The target is gas vesicle protein F from Cyanobacteriota, and the binder is a 125-residue nanobody. All structures and outcomes here are predicted by computation, and none has been checked by experiment.

Target sequence: MSSGLYLYGIFPDPIPETVTLQGLDSQLVYSQIIDGFTFLYSEAKQEKYLASRRNLISHEKVLEQAMHAGFRTLLPLRFGLVVKNWETVVTQLLQPYKAQLRELFQKLAGRREVSVKIFWDSKAELQAMMDSHQDLKQKRDQMEGKALSMEEVIHIGQLIESNLLSRKESIIQVFFDELKPLADEVIESDPMTEDMIYNAAFLIPWENESIFSQQVESIDHKFDERLRIRYNNFTAPYTFAQIS

Starting nanobody: QVQLVESGGGSVQAGGSLRLSCAASGYIFSVNFIGWFRQAPGKEREGVAALLTSSGSPYYADSVKGRFTVSLDNAKNTVYLQMNSLKPEDTALYYCAALVRPDYDALSAEDYDYWGQGTQVTVSA

The two are predicted to dock like this:
């Protein structure tokens, strides 16, 4: 027998047998209905799966295939989740969380998750700022030719950091103001690197994606293509499909 | 949403050891990676170690390989970072983070979705 059940996701709607889904190692993906919830799964061939690029993409594509087939409301399960049998699925994944799952699926119904990540070249932006501000350029040139006090070095660094932060905040505000009205919910994450300036997920009505996409393009043009925008308009709702 | 609480930070002399804890709560069956990141003053937040939640498979930055060990206690939903042979260069604010997408870059901060508040680690010469 197999090593158990490899689980992909939980859905509020039945998924017909006529929907053919292909998973890890090109395995067929089946559905099982329990207490009004549908689980997508394959027979697990291993207890543990390598998180290779191929395997991670294969896992993600199962959910995307289901969404393409019209099953757009779901809770994605983690990669490599192998459970011994359906009794364990019920006792560990379903029964303790039924109310939260129903509430989640009500929130997600008729909606989709889109994500926007915005990057700039922080080195190039710093250089452009230094080149365009004569007093900052003059201070930089003085530093190169002089021994400066610790206080002077700190002040110049603080001024540079403040100017870059202000520019980032201006860009962020434009994206938030233009995109927020299209969304039922927004989750913004802190940018973690100097080159990332905006990281947000939006929960939008399914039909609003084309307008959302147009607005992202419109905002991109406002910044003379100095930004790199990663817009993901078709994904499982990883950010918003969370229960407590 | 997934919540993460770090603990175990503190001060230690070079060559010493610390163990950081990251207690995770929420629906952990949807969390692919739990990772440790650090940020020193004036530097970018960088990946230190990460763990694939389904198998416990660890990932390490080159700068910490052989010195740091990441592990998972499934019963407590807690990920540990054992830091041995600490150097002054390891001084930083350490964050625990959760990645819910099935992305393949476990050490890239830009891919992580949920973050703890951070715990300070200070290594004196």
């Amino acid at each position: 027998m197999s090593s158990g059940l490899y689980l992909y996701g939980i859905f509020p709607d039945p998924i017909p047998e006529t929907v053919t889904l292909q998973g890890l190692d090109s395995q067929l993906v089946y559905s099982q209905i329990i207490d009004g919830f549908t689980f997508l799964y394959s027979e697990a061939k291993q207890e543990k799966y390598l998180a290779s690029r191929r395997n991670l993409i294969s896992h993600e594509k199962v959910l995307e295939q289901a969404m393409h087939a019209g099953f757009r409301t779901l809770l994605p399960l983690r990669f490599g989740l192998v459970v011994k049998n359906w009794e364990t699925v019920v006792t560990q994944l379903l029964q303790p969380y039924k109310a939260q799952l129903r509430e989640l699926f009500q929130k997600l119904a008729g909606r989709r998750e889109v994500s926007v990540k915005i990057f700039w070249d922080s080195k190039a932006e710093l250089q452009a700022m230094m080149d365009s501000h004569q007093d900052l350029k003059q201070k930089r040139d003085q530093m190169e030719g002089k021994a400066l006090s610790m206080e002077e070095v700190i002040h110049i660094g603080q001024l540079i950091e403040s100017n870059l932060l202000s520019r980032k905040e201006s860009i962020i505000q434009v994206f938030f103001d233009e995109l927020k009205p299209l969304a039922d919910e927004v989750i913004e994450s802190d940018p973690m690197t100097e080159d990332m300036i905006y990281n947000a997920a939006f929960l939008i009505p399914w039909e609003n994606e084309s307008i959302f996409s147009q607005q992202v393009e419109s905002i991109d043009h406002k910044f003379d293509e100095r930004l790199r925008i990663r817009y993901n308009n078709f994904t499982a709702p990883y950010t918003f499909a969370q229960i407590s | 949403q997934v919540q993460l609480v770090e603990s175990g930070g503190g001060s230690v002399q070079a060559g010493g050891s610390l163990r950081l804890s990251c207690a995770a709560s929420g629906y952990i069956f949807s969390v692919n990676f739990i990772g440790w990141f650090r940020q020193a003053p004036g530097k970018e937040r960088e990946g230190v170690a990460a763990l694939l939640t389904s198998s416990g498979s660890p990932y390490y930055a080159d700068s910490v390989k052989g010195r740091f060990t990441v592990s998972l206690d499934n019963a407590k939903n807690t990920v540990y970072l054992q830091m041995n042979s600490l150097k002054p260069e390891d001084t930083a604010l350490y964050y625990c983070a959760a990645l819910v997408r099935p992305d393949y870059d476990a050490l890239s901060a830009e891919d992580y979705d949920y973050w703890g508040q951070g715990t300070q680690v200070t290594v004196s010469a």

Residues are numbered sequentially along each chain, not by an antibody scheme. The nanobody's CDR1 lies along the target loop around Arg78, with Tyr27 and Phe29 against a largely hydrophobic patch that includes the target's Leu75, Leu81 and Leu93. CDR2 meets the target's Lys48, Ala51 and Phe79. CDR3 stretches from the helical residues Arg53 and Leu56 across Tyr238 to Lys117 and Met192, and the nanobody's framework residues Arg45 and Trp115 also rest on that methionine.

## Round 1: T53G

With T53G in CDR2, predicted binding is unchanged. The binder's Thr53 packs against the target's Arg78, while glycine hydrogen-bonds to that arginine through its backbone, and the binder's Ser30 gains a hydrogen bond to the target's Gln242. The threonine side chain seems dispensable, but the starting design remains the running best.

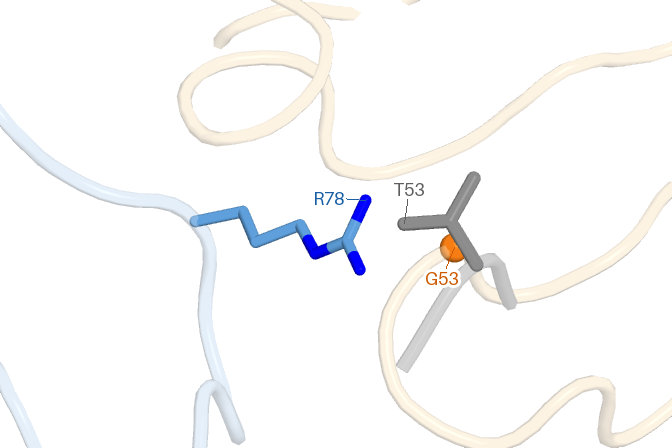
T53G beside the target's Arg78, with the old side chain in gray, the new residue in orange and target residues in blue. Each close-up shows one of several predicted models, with close polar atoms joined by dashes; the text goes by what most predictions agree on, which may be fewer bonds.

## Round 2: Y104R

The Y104R variant is predicted to bind worse. Tyr104 of CDR3 lies against the target's Arg53 and Leu56, whereas arginine leaves both and only grazes the target's Asn232. A positive charge is probably a poor replacement for a ring beside a leucine and another arginine, and tyrosine stays.

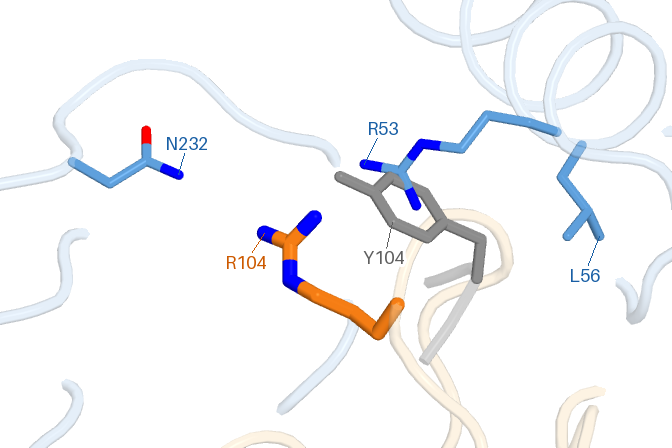
Y104R with the target's Arg53, Leu56 and Asn232.

## Round 3: S55G

S55G is predicted to weaken binding. Ser55 of CDR2 packs on the target's Lys48 and hydrogen-bonds to it through the backbone. Glycine holds no lasting contact, perhaps because it loosens the turn, and a new hydrogen bond from the binder's Tyr114 to the target's Gln242 does not compensate. Serine is retained.

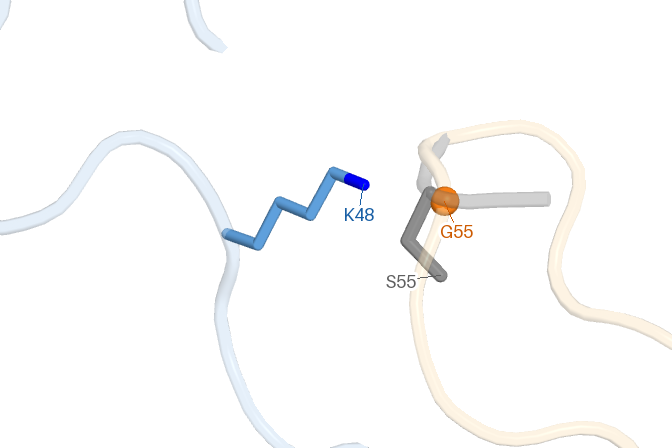
S55G next to the target's Lys48.

## Round 4: S54F+P102Q+D103G+Y104I

Predicted affinity falls sharply with S54F+P102Q+D103G+Y104I, and the set is discarded. In the running best, the binder's Ser54 hydrogen-bonds to the backbone of the target's Phe79. In CDR3, Pro102 rests on the target's Glu60 and Tyr238, Asp103 brushes Leu56, and Tyr104 covers Arg53 and Leu56. The variant cannot be placed reliably on the target. Crowding at position 54 or a floppier CDR3 could be responsible, but no single replacement can be blamed.

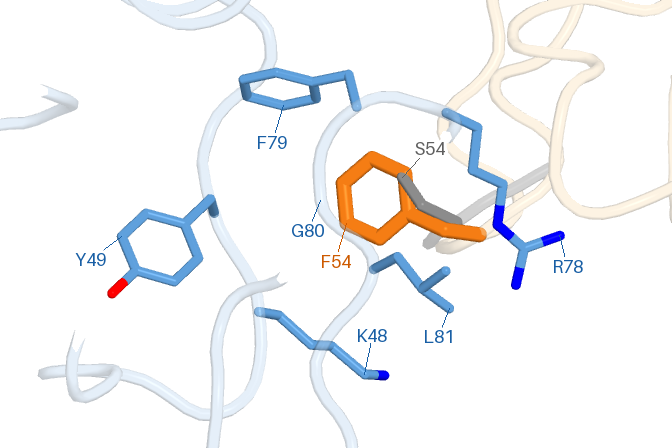
S54F with the target's Lys48, Tyr49 and Arg78 to Leu81.

## Round 5: S30A

S30A makes no difference to predicted binding. Ser30 of CDR1 only skims the target's Pro76, Leu77, Arg78 and Gln242, and alanine stays in light contact with Pro76 and Arg78. The hydroxyl apparently contributes little in this design, which stays as it is.

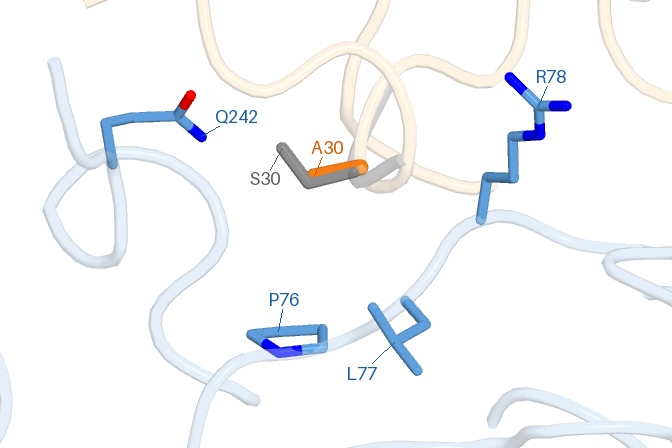
S30A near the target's Pro76, Leu77, Arg78 and Gln242.

## Round 6: F29I

Predicted affinity holds level with F29I. The binder's Phe29 packs on the target's Leu81, Gln92 and Leu93, while isoleucine turns to Leu77 and Ile243. Both keep the backbone-to-backbone hydrogen bond with Arg78. The binder's Tyr27 loses its contacts with the target's Leu75, Leu93 and Tyr97, and its Tyr59 gains a hydrogen bond to the backbone of the target's Ala51. This looks like an even trade, and phenylalanine remains.

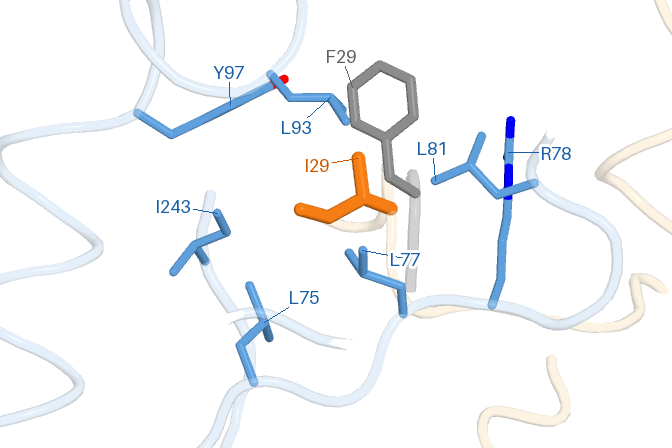
F29I among the target's Leu75, Leu77, Arg78, Leu81, Leu93, Tyr97 and Ile243.

## Round 7: F29T+V31W+S54R+S55L

The combination F29T+V31W+S54R+S55L is predicted to bind far worse and is dropped. It removes the binder's Phe29 ring from the hydrophobic patch, enlarges Val31 near the target's Arg78, and puts bulky residues in place of the serines that meet the target's Phe79 and Lys48. No dependable pose emerges, so new contacts cannot be described. Disturbing CDR1 and CDR2 together may be too much, though the individual effects are inseparable.

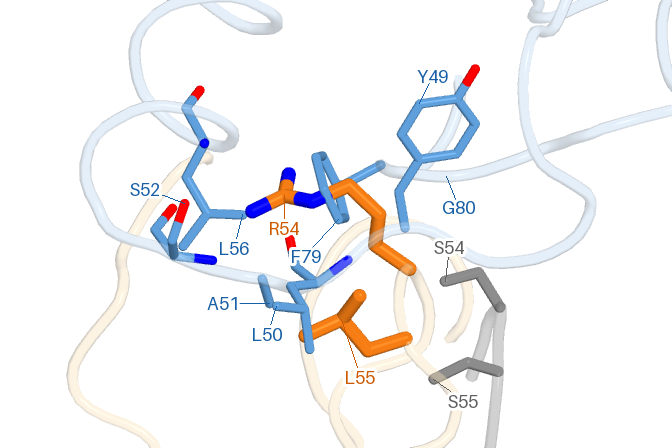
S54R and S55L laid onto the earlier design's pose, with the target's Tyr49 to Ser52, Leu56, Phe79 and Gly80.

## Round 8: N32Y

N32Y reduces predicted binding. Asn32 of CDR1 packs on the target's Arg78 and hydrogen-bonds to the backbone of Phe79. Tyrosine reaches further, packing on Leu56, Arg78 and Phe79 and hydrogen-bonding to His59, and the binder's Ser30 finds the backbone of the target's Pro76. However, the hydrogen bond to Phe79 disappears, and the binder's Val100 comes off the target's Tyr238. The compact amide seems to fit better than a ring with a longer reach, so asparagine stays.

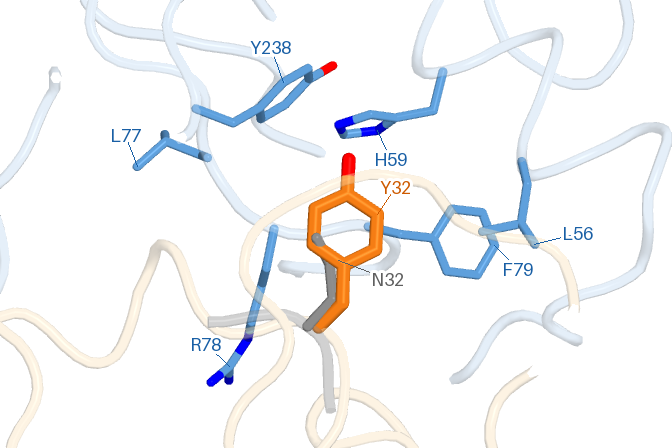
N32Y with the target's Leu56, His59, Leu77, Arg78, Phe79 and Tyr238.

## Round 9: E110D

Predicted affinity rises with E110D. Glu110 of CDR3 packs on the target's Phe119 and Met196, and its backbone hydrogen-bonds to Lys117. Aspartate instead hydrogen-bonds to the backbone of Met192 and Thr193 and to the Thr193 side chain, while packing on Thr193 and Met196. The binder's Tyr104 also picks up the target's Ile57. The charge is the same, so the shorter side chain probably places its carboxylate better against this loop. This variant becomes the running best.

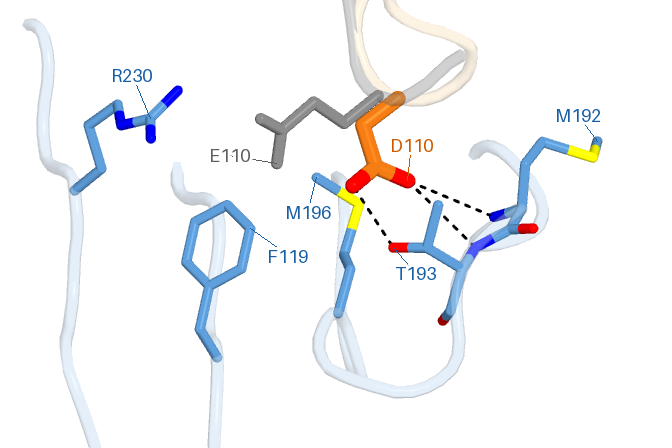
E110D with the target's Phe119, Met192, Thr193, Met196 and Arg230.

## Round 10: D111L

Adding D111L is predicted to strengthen binding. The binder's Asp111 forms a salt bridge with the target's Lys117, which leucine scarcely reaches. Elsewhere, the binder's Ser30 gains a hydrogen bond to the target's Gln242, and Tyr104 loses the target's Ile57. These contacts do not readily explain the gain, although a salt bridge can return less than it costs to strip water from its charges. Leu111 is carried forward alongside Asp110.

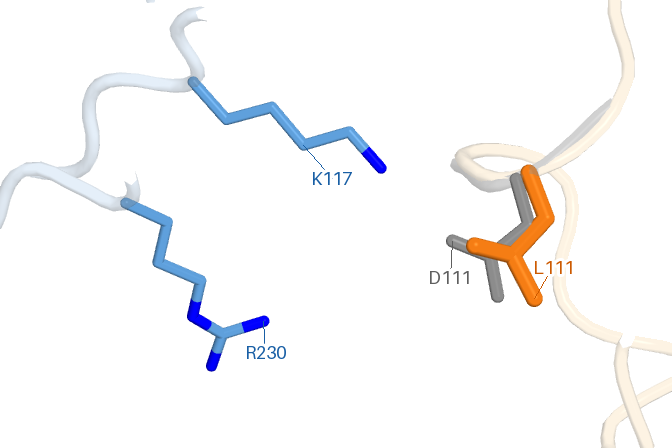
D111L near the target's Lys117 and Arg230.

## Round 11: T53M

T53M leaves predicted binding where it was. Methionine packs on the target's Arg78 as threonine does, and the binder's Val31 gains a backbone hydrogen bond to that arginine. Taken with the glycine result, this suggests that position 53 is tolerant of size. The running best keeps threonine.

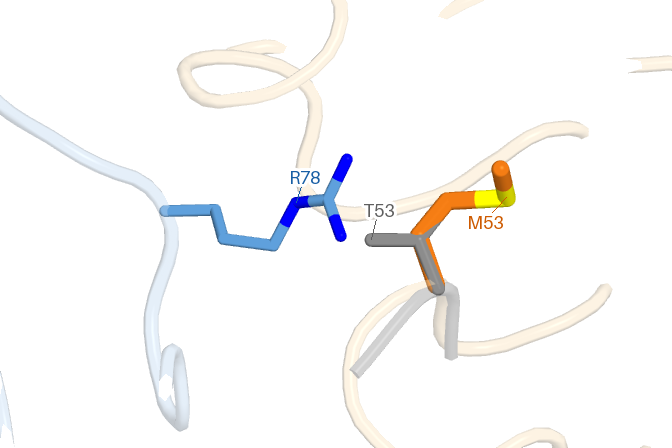
T53M against the target's Arg78.

## Round 12: Y104F

The Y104F variant is predicted to bind about equally well. In the running best, the binder's Tyr104 packs only on the target's Arg53, and phenylalanine extends this to Leu56 and Ile57. The hydroxyl appears unnecessary, but the broader packing brings no clear gain, and the replacement is not adopted.

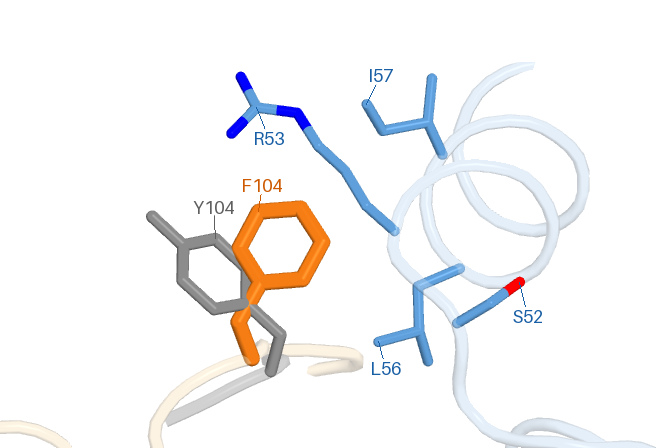
Y104F with the target's Ser52, Arg53, Leu56 and Ile57.

## Round 13: Y104L

Predicted binding is also unchanged with Y104L. Leucine keeps the tyrosine's contact with the target's Arg53 and adds Ser52 and Leu56. Since tyrosine, phenylalanine and leucine all serve where arginine does not, the site seems to want an uncharged, hydrophobic surface that need not be aromatic. The running best is unaltered.

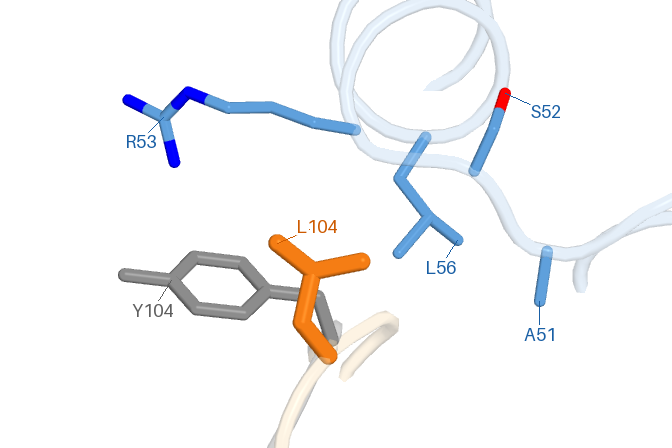
Y104L with the target's Ala51, Ser52, Arg53 and Leu56.

## Round 14: V31W

With V31W, predicted affinity decreases. The binder's Val31 lightly meets the target's Arg78, whereas tryptophan hydrogen-bonds to Gln242. Its neighbors rearrange: the binder's Val2 packs on Gln242, Ile28 packs on Leu93, and Tyr27 gains a backbone hydrogen bond to Arg78 but leaves Leu75, Leu93 and Tyr97. The indole may distort CDR1, although Tyr27 loses the same contacts in F29I without a net penalty. Valine is kept.

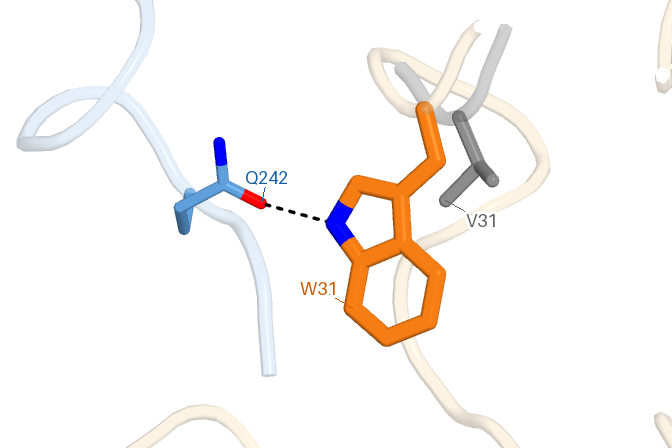
V31W beside the target's Gln242.

## Round 15: I28L+R101H+Y104L+A109P

The set I28L+R101H+Y104L+A109P is predicted to bind better and becomes the running best. The binder's Leu28 keeps the backbone hydrogen bond to the target's Arg78, and Pro109 rests on the target's Met192 as alanine did. His101 packs on the target's Tyr238 just like Arg101, which by this stage no longer has its original salt bridge to Glu113. Leu104 spreads from Arg53 onto Ser52 and Leu56.

Y104L is neutral alone, so the gain presumably involves the other replacements or their combination. Proline might stiffen CDR3, and histidine removes a charge, but neither effect is isolated.

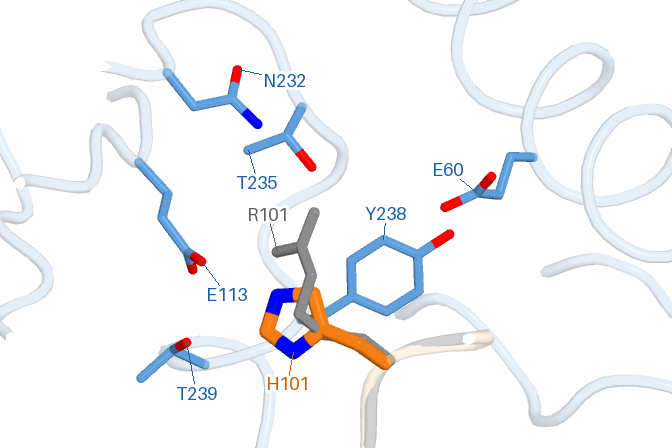
R101H with the target's Glu60, Glu113, Asn232, Thr235, Tyr238 and Thr239.

## Round 16: L52R

Predicted binding is reduced by L52R. Leu52 of CDR2 packs on the target's Ala51 and Phe79, and arginine retains only Ala51. The binder's Ser55 also stops packing on the target's Lys48, as does Asp110 on Thr193, though Tyr114 gains a hydrogen bond to the backbone of the target's Thr239. A charged side chain likely suits this nonpolar spot poorly, and leucine stays.

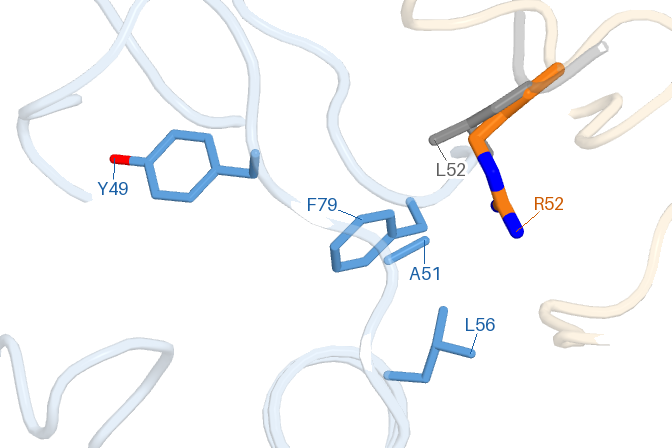
L52R with the target's Tyr49, Ala51, Leu56 and Phe79.

## Round 17: V31T

V31T is predicted to bind worse and is set aside. Threonine has nearly the shape of valine and makes the same glancing contact with the target's Arg78, so the contacts offer no explanation. As tryptophan is also unfavorable here, a small hydrophobic residue may help hold CDR1 in shape.

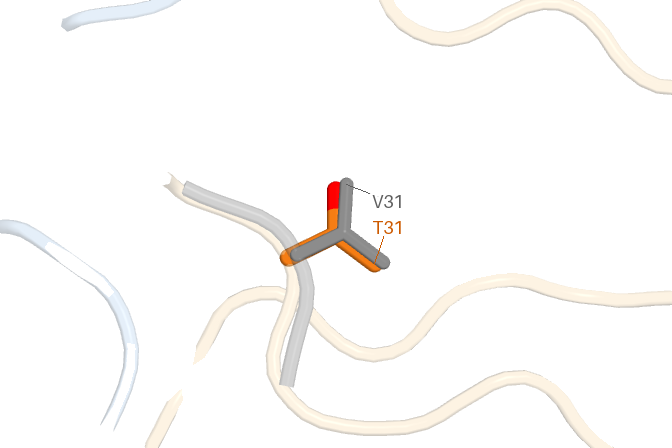
V31T, with no target residue close enough to be drawn.

## The best design and what the target favors

The overall best is the design from round 15, carrying I28L+R101H+Y104L+A109P+E110D+D111L. It is predicted to bind far better than the start, and its interface is modelled with confidence.

Final sequence: QVQLVESGGGSVQAGGSLRLSCAASGYLFSVNFIGWFRQAPGKEREGVAALLTSSGSPYYADSVKGRFTVSLDNAKNTVYLQMNSLKPEDTALYYCAALVHPDLDALSPDLYDYWGQGTQVTVSA

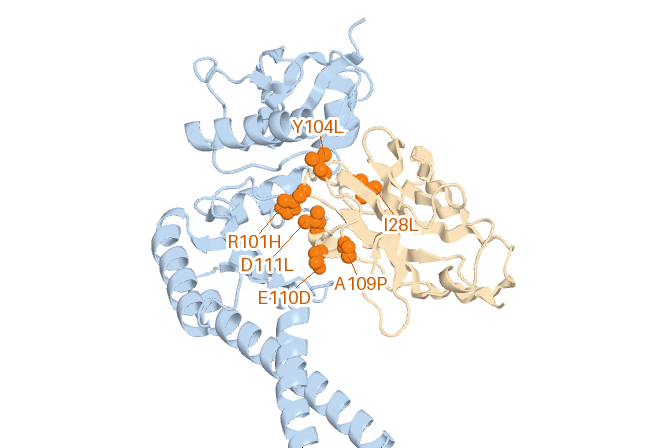
The whole final complex, with the target in pale blue, the binder in pale orange and the side chains that differ from the start as orange spheres.

Around the target's Arg78 and Phe79, the predictions favor backbone hydrogen bonds from binder positions 28 and 29, a compact amide at 32 and a hydrophobic side chain at 52. Phenylalanine or isoleucine serves at 29, and the best design keeps Tyr27 on the neighboring hydrophobic patch. Valine is preferred at 31 and serine at 55, while positions 30 and 53 tolerate the replacements tried. Ser54 hydrogen-bonds to the target's Phe79 but is never varied alone.

In CDR3, the predictions favor a hydrophobic residue at 104 against the target's Arg53 and Leu56, a short carboxylate at 110 against Met192 and Thr193, and leucine over aspartate at 111. The binder's Val100, His101 and Pro102 cover the target's Tyr238, and its Arg45, Pro109 and Trp115 cover Met192, although their individual contributions are untested.

The predictions disfavor arginine at binder positions 52 and 104, tryptophan or threonine at 31, tyrosine at 32 and glycine at 55. They are least favorable to the combinations that put a bulky residue at 54 while also remodelling another loop.